# Shaping an antibody against a Variovorax DUF2188 protein

An arginine on a strand of the target, a DUF2188 domain-containing protein from Variovorax, meets both chains of the antibody Fv studied here. In the starting design it pairs with a glutamate and has aromatic rings for company.

Target sequence: MDELVEFPHGGWSFLCSAEQLPSGEFQAVVRYRAPPGDDIRTLKIDPHAGGSRAEALERAKAMAMEWAKKRSQ

Starting heavy and light variable domains: VH: QVQLQQWGAGLLKPSETLSLTCAVYGGSVSDEIWSWIRQPPGKGLEWIGEINLMLFKSYNPSLKSRVTMSVDTSKNQFSLKVSSVTAADTAVYFCARVNVETFTMDVWGKGTTVTVSS VL: QSVLTQPPSASGTPGQRVSISCSGSSSNIGIKNVWWYQQLPGTAPKLLIFGKNKRPSGVPDRFSGSKSGTSASLAISGLRSEDEADYYCAAYDISTDTTVFGTGTKVTVL

Co-folded model of the target and the binder:
């Protein structure tokens, strides 16, 4: 619950996490910190829960990378 | 520079659905965060909600059960619906861009006056 | 809390300094930046202050912001008649993923 993983990518400061649902499964959550503001916003919460905590965290990083790629153009 | 043009029906009866549209010029609706804010006569600003480019939606908890926001990428527009309106929904409604790099509402529409009659 | 608290009014004479307080909580102002918006009569709000006391182009440097703990303040130095407007603070609340506005302050130039 409290493990936020700093994930710098594509010039963005992402904060990735795996949040546990009442079912016991994990949901990928991507937040980002936009410079110079230092504020954090939720970018996406994956509607599909599933897999382990580690798998949800990897999905969060993948979602962050996809967003950064689309934004760069 | 991004510019916003907004419109919608200005006079509603109780129980009707408020529907407002905001067109984005000089940018893409897919690139930023988009928000609706309202201001009842003589009162302060009330944030209604926002929708981002990943279609994550966040709404004011006091309105959440009645509010729907959407994006139409083919028309480069975003929209607000508020169901089951009452006189308490009478306000000027603003659309705004929330800059993804600063989280500021740095571009605003001119406002649409909505009156809910009896 | 879904709103930030501001005094309903503030006033001063031309050339004076006016300060507007904005009181929030640990889930918003306590850990987030504060934005300030100016709303002239009959118009849409306009961004005035963001980030670490930054001003958009065209906003004079006599407008400044600060924060401490769960409170923020907007200062208007060298008050001018065109500063007569409503002023709103705003912040993001991480606990609800929502934006919250202040209650608004009407500034009157005497």
């Amino acid at each position: 619950m409290d493990e936020l993983v700093e994930f710098p990518h594509g010039g963005w400061s992402f904060l990735c996490s795996a949040e546990q649902l009442p079912s016991g499964e994990f949901q990928a959550v991507v937040r980002y910190r936009a410079p110079p503001g230092d504020d954090i916003r939720t970018l996406k919460i994956d509607p599909h829960a599933g897999g382990s905590r580690a798998e949800a965290l990897e999905r969060a990083k993948a979602m962050a990378m996809e967003w950064a790629k689309k934004r760069s153009q | 520079q991004v510019q916003l043009q907004q419109w919608g029906a200005g006079l509603l009866k109780p129980s009707e659905t408020l529907s407002l549209t905001c067109a984005v010029y000089g940018g893409s609706v897919s690139d930023e965060i988009w928000s609706w804010i309202r201001q009842p006569p003589g009162k302060g600003l009330e944030w209604i909600g926002e929708i981002n480019l990943m279609l994550f939606k966040s709404y004011n908890p006091s309105l959440k059960s009645r509010v729907t926001m959407s994006v139409d990428t083919s028309k480069n527009q975003f929209s607000l619906k508020v169901s089951s309106v009452t006189a308490a929904d009478t306000a000027v409604y603003f659309c705004a861009r929330v800059n993804v790099e600063t989280f500021t509402m740095d571009v605003w529409g001119k406002g649409t006056t909505v009156t809910v009659s009896s | 809390q879904s709103v930030l608290t501001q005094p309903p009014s503030a006033s001063g004479t031309p050339g004076q300094r006016v300060s507007i307080s904005c009181s929030g909580s640990s889930s918003n102002i306590g850990i987030k930046n504060v934005w300030w918006y100016q709303q002239l009569p009959g118009t849409a709000p306009k961004l005035l202050i963001f980030g670490k006391n930054k001003r958009p182009s065209g906003v004079p440097d006599r407008f400044s912001g600060s924060k401490s703990g769960t409170s923020a303040s907007l200062a208007i130095s060298g008050l001018r008649s065109e500063d007569e407007a409503d002023y709103y603070c705003a912040a993001y609340d991480i606990s609800t993923d929502t934006t919250v506005f202040g209650t608004g302050t009407k500034v009157t130039v005497l």

All structures and outcomes here are predicted by a model, and none comes from an experiment. Numbering runs sequentially along each chain rather than by an antibody scheme. The arginine is target R41, and the site also takes in a loop from P35 to G37 and a helical surface bearing W67 and R71.

## Heavy-chain loops and the target's arginines

What happens with F to Y at heavy position 103, where the CDR-H3 phenylalanine lies against target Y32, A34, D39, I40 and R41? The candidate ranks worse than the starting design and is set aside. Its pose is too uncertain to read, so a lack of room for the added hydroxyl is only a guess.

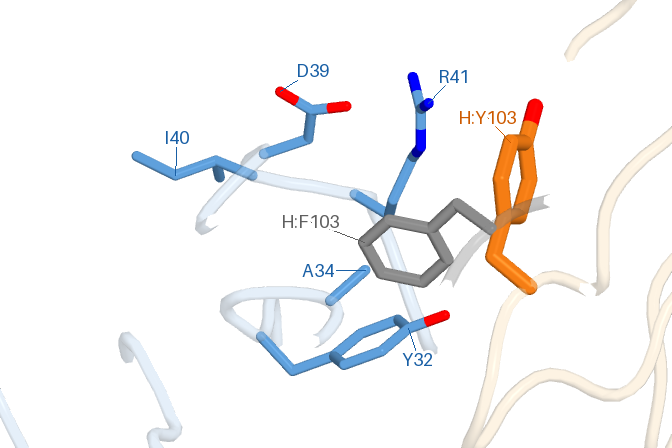
F to Y at heavy position 103, with the old side chain in gray, the new in orange, and target Y32, A34, D39, I40 and R41 in blue. Each close-up shows one of several predicted models, with close polar atoms joined by dashes; the text counts only contacts that most of the models share.

How does E to K at heavy position 32 fare alongside T to W at light position 99? The CDR-H1 glutamate forms a salt bridge with target R71, while the CDR-L3 threonine only grazes target R41. The pair is expected to hurt and is dropped. No reliable complex emerges, and either charge repulsion or the bulk of tryptophan could be responsible.

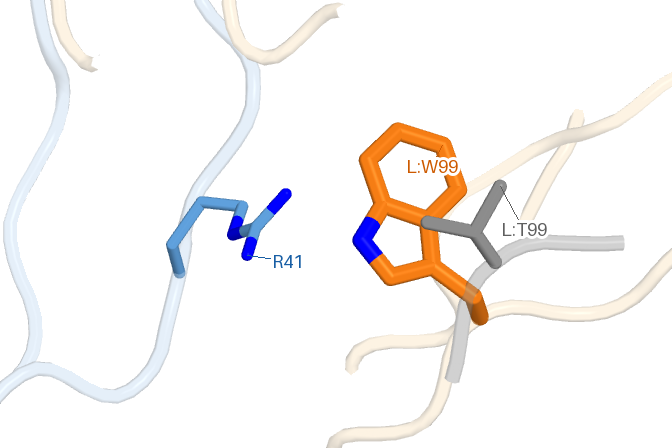
T to W at light position 99, with target R41.

What about F to P at heavy position 103, which removes the aromatic ring lying among target Y32, A34 and D39 to R41? This candidate ranks far better and becomes the best design so far. Proline still meets target A34, D39 and R41. Elsewhere, heavy V100 gains contact with target W67, and light I94 with target I40. A compact residue that restricts the backbone may shape CDR-H3 so that both chains settle closer.

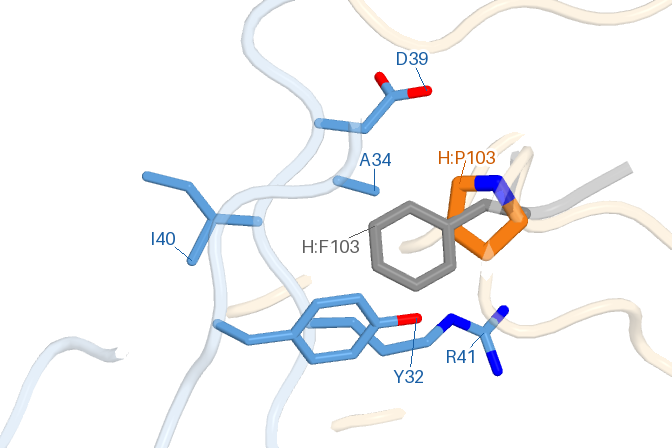
F to P at heavy position 103, with target Y32, A34, D39, I40 and R41.

With proline in place, what follows from E to W at heavy position 32, the salt-bridge partner of target R71? The candidate comes out far behind in the prediction, so the glutamate stays. The complex cannot be modelled with confidence. Tryptophan removes a charge and adds much bulk, and this candidate alone cannot separate the two effects.

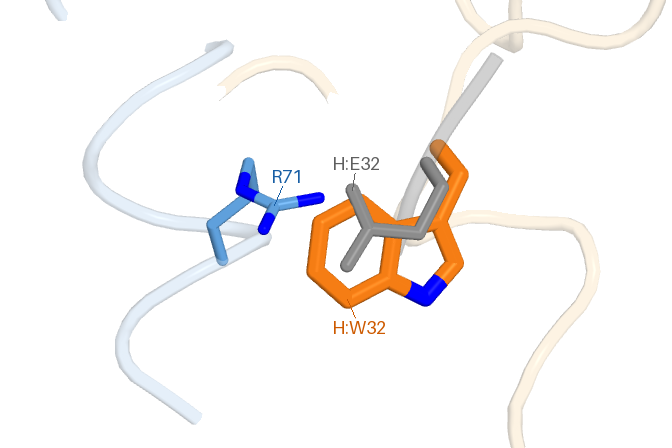
E to W at heavy position 32, with target R71.

Next door, heavy I33 only brushes target R41, so what does I to Y at heavy position 33 do? The ranking is essentially unchanged, and the replacement is not kept. Tyrosine rests against target Y32 and L43 and hydrogen-bonds to the backbone of target T42, while heavy V100 gains packing with target Y32. The contacts do not explain why this brings no advantage.

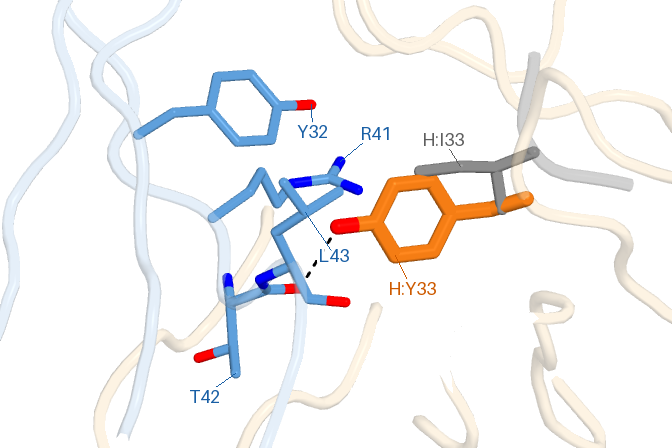
I to Y at heavy position 33, with target Y32, R41, T42 and L43.

## The target's loop and the adjoining strand

Light K54 in CDR-L2 leans on target P36. How does the design respond to K to G at light position 54? The replacement is computed to be unfavorable, and lysine remains. Glycine makes no lasting contact with the target. The hydrocarbon part of lysine probably gives the proline ring a useful surface, and glycine may also loosen the antibody loop.

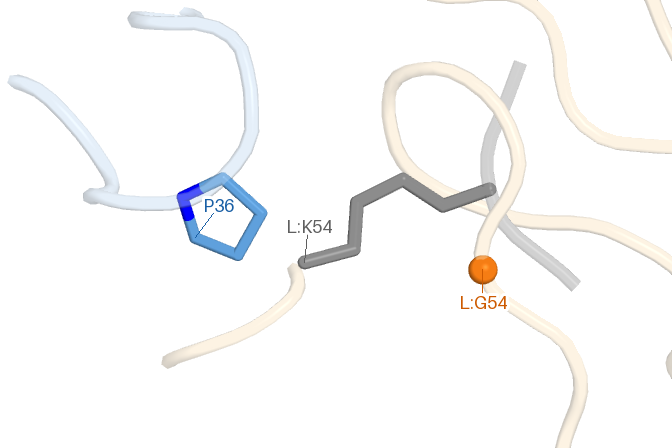
K to G at light position 54, with target P36.

What if L to G at heavy position 55 comes with P to K at heavy position 103? The CDR-H2 leucine has no persistent partner on the target, whereas the proline touches target A34, D39 and R41. This candidate ranks far worse and is discarded. It yields no dependable pose. A long, positive side chain near target R41 is a plausible cause, but the glycine may contribute too.

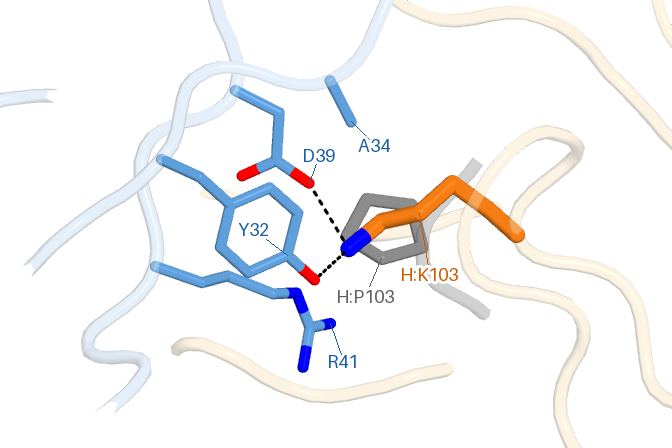
P to K at heavy position 103, with target Y32, A34, D39 and R41.

In CDR-L1, light N33 rests on target D39, and in CDR-L3, light D97 touches and hydrogen-bonds to target T42. What comes of N to S at light position 33 with D to N at light position 97? Together they come out ahead in the prediction, and both are carried forward. Serine hydrogen-bonds to target D39 through its backbone and side chain, while asparagine preserves the contacts with target T42. The small hydroxyl may fit the carboxylate well, although neither replacement is tested alone.

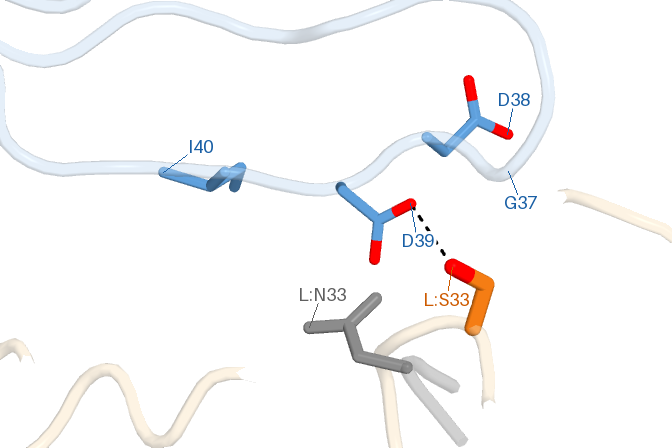
N to S at light position 33, with target G37, D38, D39 and I40.

How about K to N at light position 32, where lysine lies against target I40? This is expected to help, and it joins the best design so far. Asparagine contacts target D39 and hydrogen-bonds to the backbone of target I40. Its short amide seems well matched to the exposed backbone of the strand.

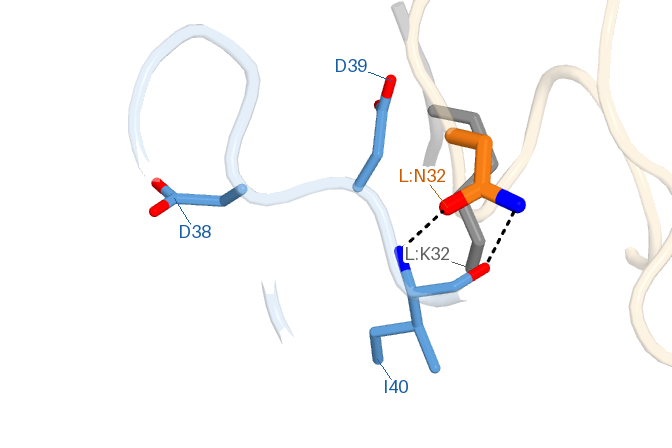
K to N at light position 32, with target D38, D39 and I40.

## Where CDR-H3 and CDR-L3 meet the target

Heavy P103 now touches target A34 and D39. With the light chain altered, what does P to F at heavy position 103 do? The reversal is computed to be strongly unfavorable, so proline stays. Phenylalanine adds target Y32, I40 and R41 to those contacts, including a hydrogen bond from its backbone to the arginine. However, heavy L53 loses target K70, heavy M54 trades target M63 for L43, and light K52 loses target G37. The ring may win its local contacts by shifting the rest of the antibody.

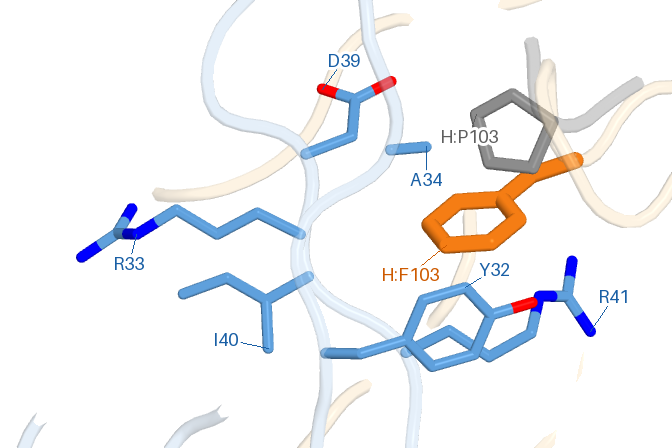
P to F at heavy position 103, with target Y32, A34, D39, I40 and R41.

What is the effect of Y to D at light position 92 with I to R at light position 94? The tyrosine lies against target R41 and hydrogen-bonds to the backbone of target T42, and the isoleucine touches target R31, I40 and R41. The candidate ranks worse, and neither replacement is kept. Aspartate forms a salt bridge with target R41, but the new arginine retains only target I40. Light N32 loses its hold on the strand and heavy M54 leaves target M63, despite gains elsewhere at target Y32 and P36. The new charge pair apparently cannot repay the lost packing and hydrogen bonds.

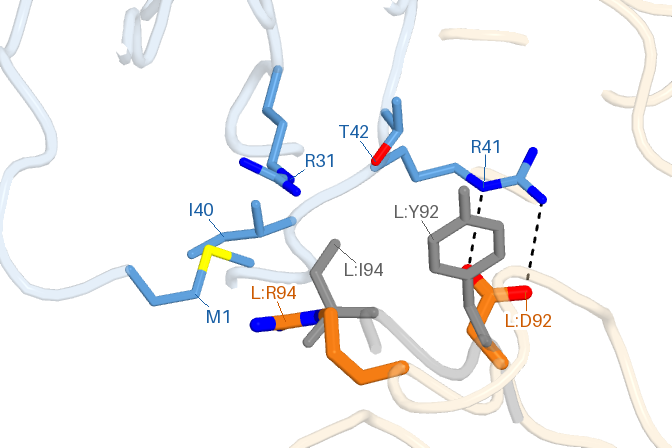
Y to D at light position 92 and I to R at light position 94, with target R31, I40, R41 and T42.

Does T to S at light position 99 matter, given that threonine scarcely reaches target R41? The prediction is about level, and threonine is retained. Serine makes the same glancing contact, which suggests that the missing methyl group does little.

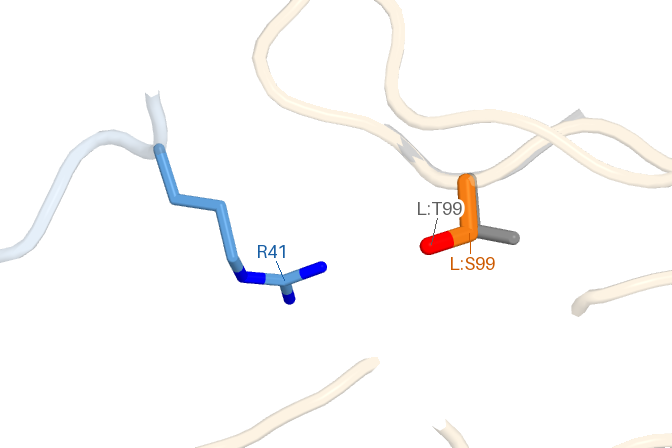
T to S at light position 99, with target R41.

## The helical surface and the neighbouring strands

In the best design so far, heavy E32 only skims target R71. What happens with E to A at heavy position 32? The candidate ranks about the same and is not adopted. Alanine has no stable target contact. The charge appears dispensable here, so the earlier tryptophan result more likely reflects bulk, though the surrounding design has changed since then.

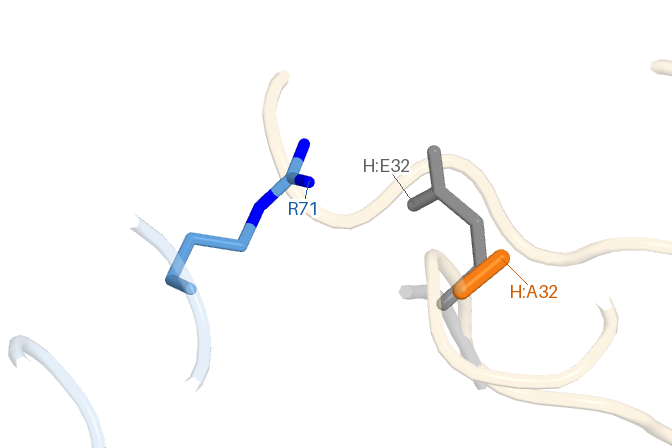
E to A at heavy position 32, with target R71.

Heavy F56 in CDR-H2 covers target T42 through I45, while light K52 in CDR-L2 touches target G37 and forms a salt bridge with target D38. How do F to Q at heavy position 56 and K to M at light position 52 fare together? They come out behind in the prediction and are left out. Glutamine keeps target K44 and I45, hydrogen-bonding to the latter's backbone, but methionine finds no steady partner. Heavy L53 loses target K70 and R71, and heavy M54 swaps target M63 for L43. Reduced strand coverage, the missing salt bridge or both may be the cause.

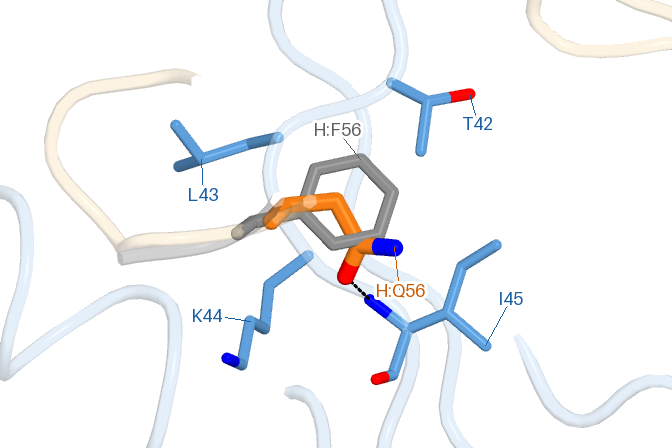
F to Q at heavy position 56, with target T42, L43, K44 and I45.

What of E to L at heavy position 101, where the CDR-H3 glutamate forms a salt bridge with target R71? The replacement is computed to be roughly neutral, and glutamate stays. Leucine makes only faint contact with target W12, A34, P35, P36 and R71. The salt bridge may be worth little overall, as often happens when charges must give up water to pair.

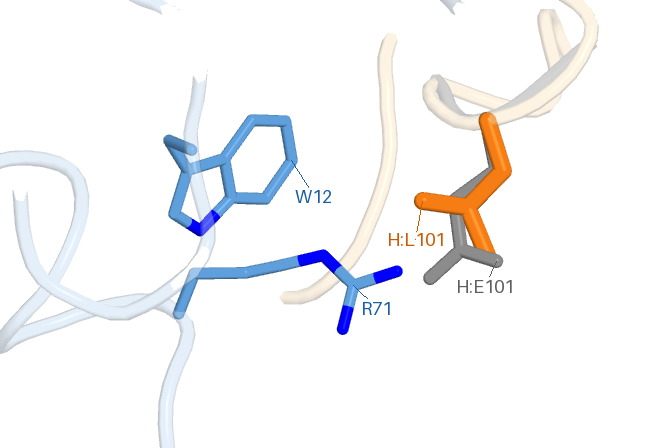
E to L at heavy position 101, with target W12 and R71.

How does P to L at heavy position 103 compare, placing a branched hydrophobic side chain where proline meets target A34 and D39? It ranks far worse, and proline is kept. Leucine reaches target Y32, A34 and R41, but heavy L53 loses target R71, and heavy M54 gives up target M63 and E66 for L43. The resemblance to phenylalanine suggests that a larger residue, or the loss of proline's rigidity, draws CDR-H2 away from the helix.

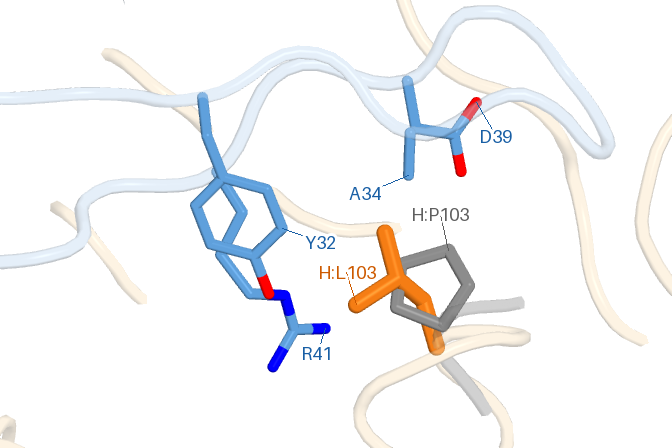
P to L at heavy position 103, with target Y32, A34, D39 and R41.

## The whole interface

The best design overall combines F to P at heavy position 103 with K to N at light position 32, N to S at light position 33 and D to N at light position 97. It ranks far better than the start, and its interface is predicted with confidence.

Its sequences: VH: QVQLQQWGAGLLKPSETLSLTCAVYGGSVSDEIWSWIRQPPGKGLEWIGEINLMLFKSYNPSLKSRVTMSVDTSKNQFSLKVSSVTAADTAVYFCARVNVETPTMDVWGKGTTVTVSS VL: QSVLTQPPSASGTPGQRVSISCSGSSSNIGINSVWWYQQLPGTAPKLLIFGKNKRPSGVPDRFSGSKSGTSASLAISGLRSEDEADYYCAAYDISTNTTVFGTGTKVTVL

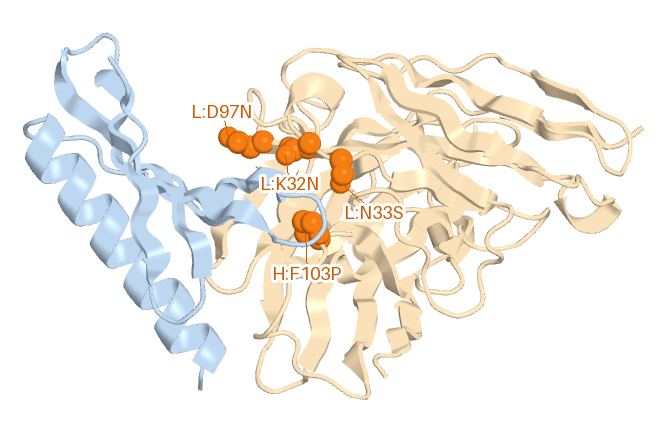
The whole final complex, with the target in pale blue, the binder in pale orange and the side chains that differ from the start as orange spheres.

Above all, the predictions favor compact, rigid proline at heavy position 103. Along target D39 to T42, they favor short, neutral hydrogen-bonding residues: light N32, and light S33 and N97 as a pair. Target R41 is best served by the aromatic light Y92 and hydrophobic light I94, judged together. Light K54 supplies a long side chain for target P36, while heavy F56 on the strand and light K52 opposite target D38 are also supported only jointly.

Other modelled contacts go untested. Heavy E50 pairs with target R41, heavy N52 hydrogen-bonds to the backbone of target L43, and the hydrophobic heavy L53, M54 and V100 gather around target W67.

The predictions argue against aromatic residues or leucine at heavy position 103, tryptophan at heavy position 32, glycine at light position 54, and the charged pair at light positions 92 and 94. They are largely indifferent to the glutamates near target R71. They favor a binder that meets strand, loop and helix at once over one that adds contacts at a single position.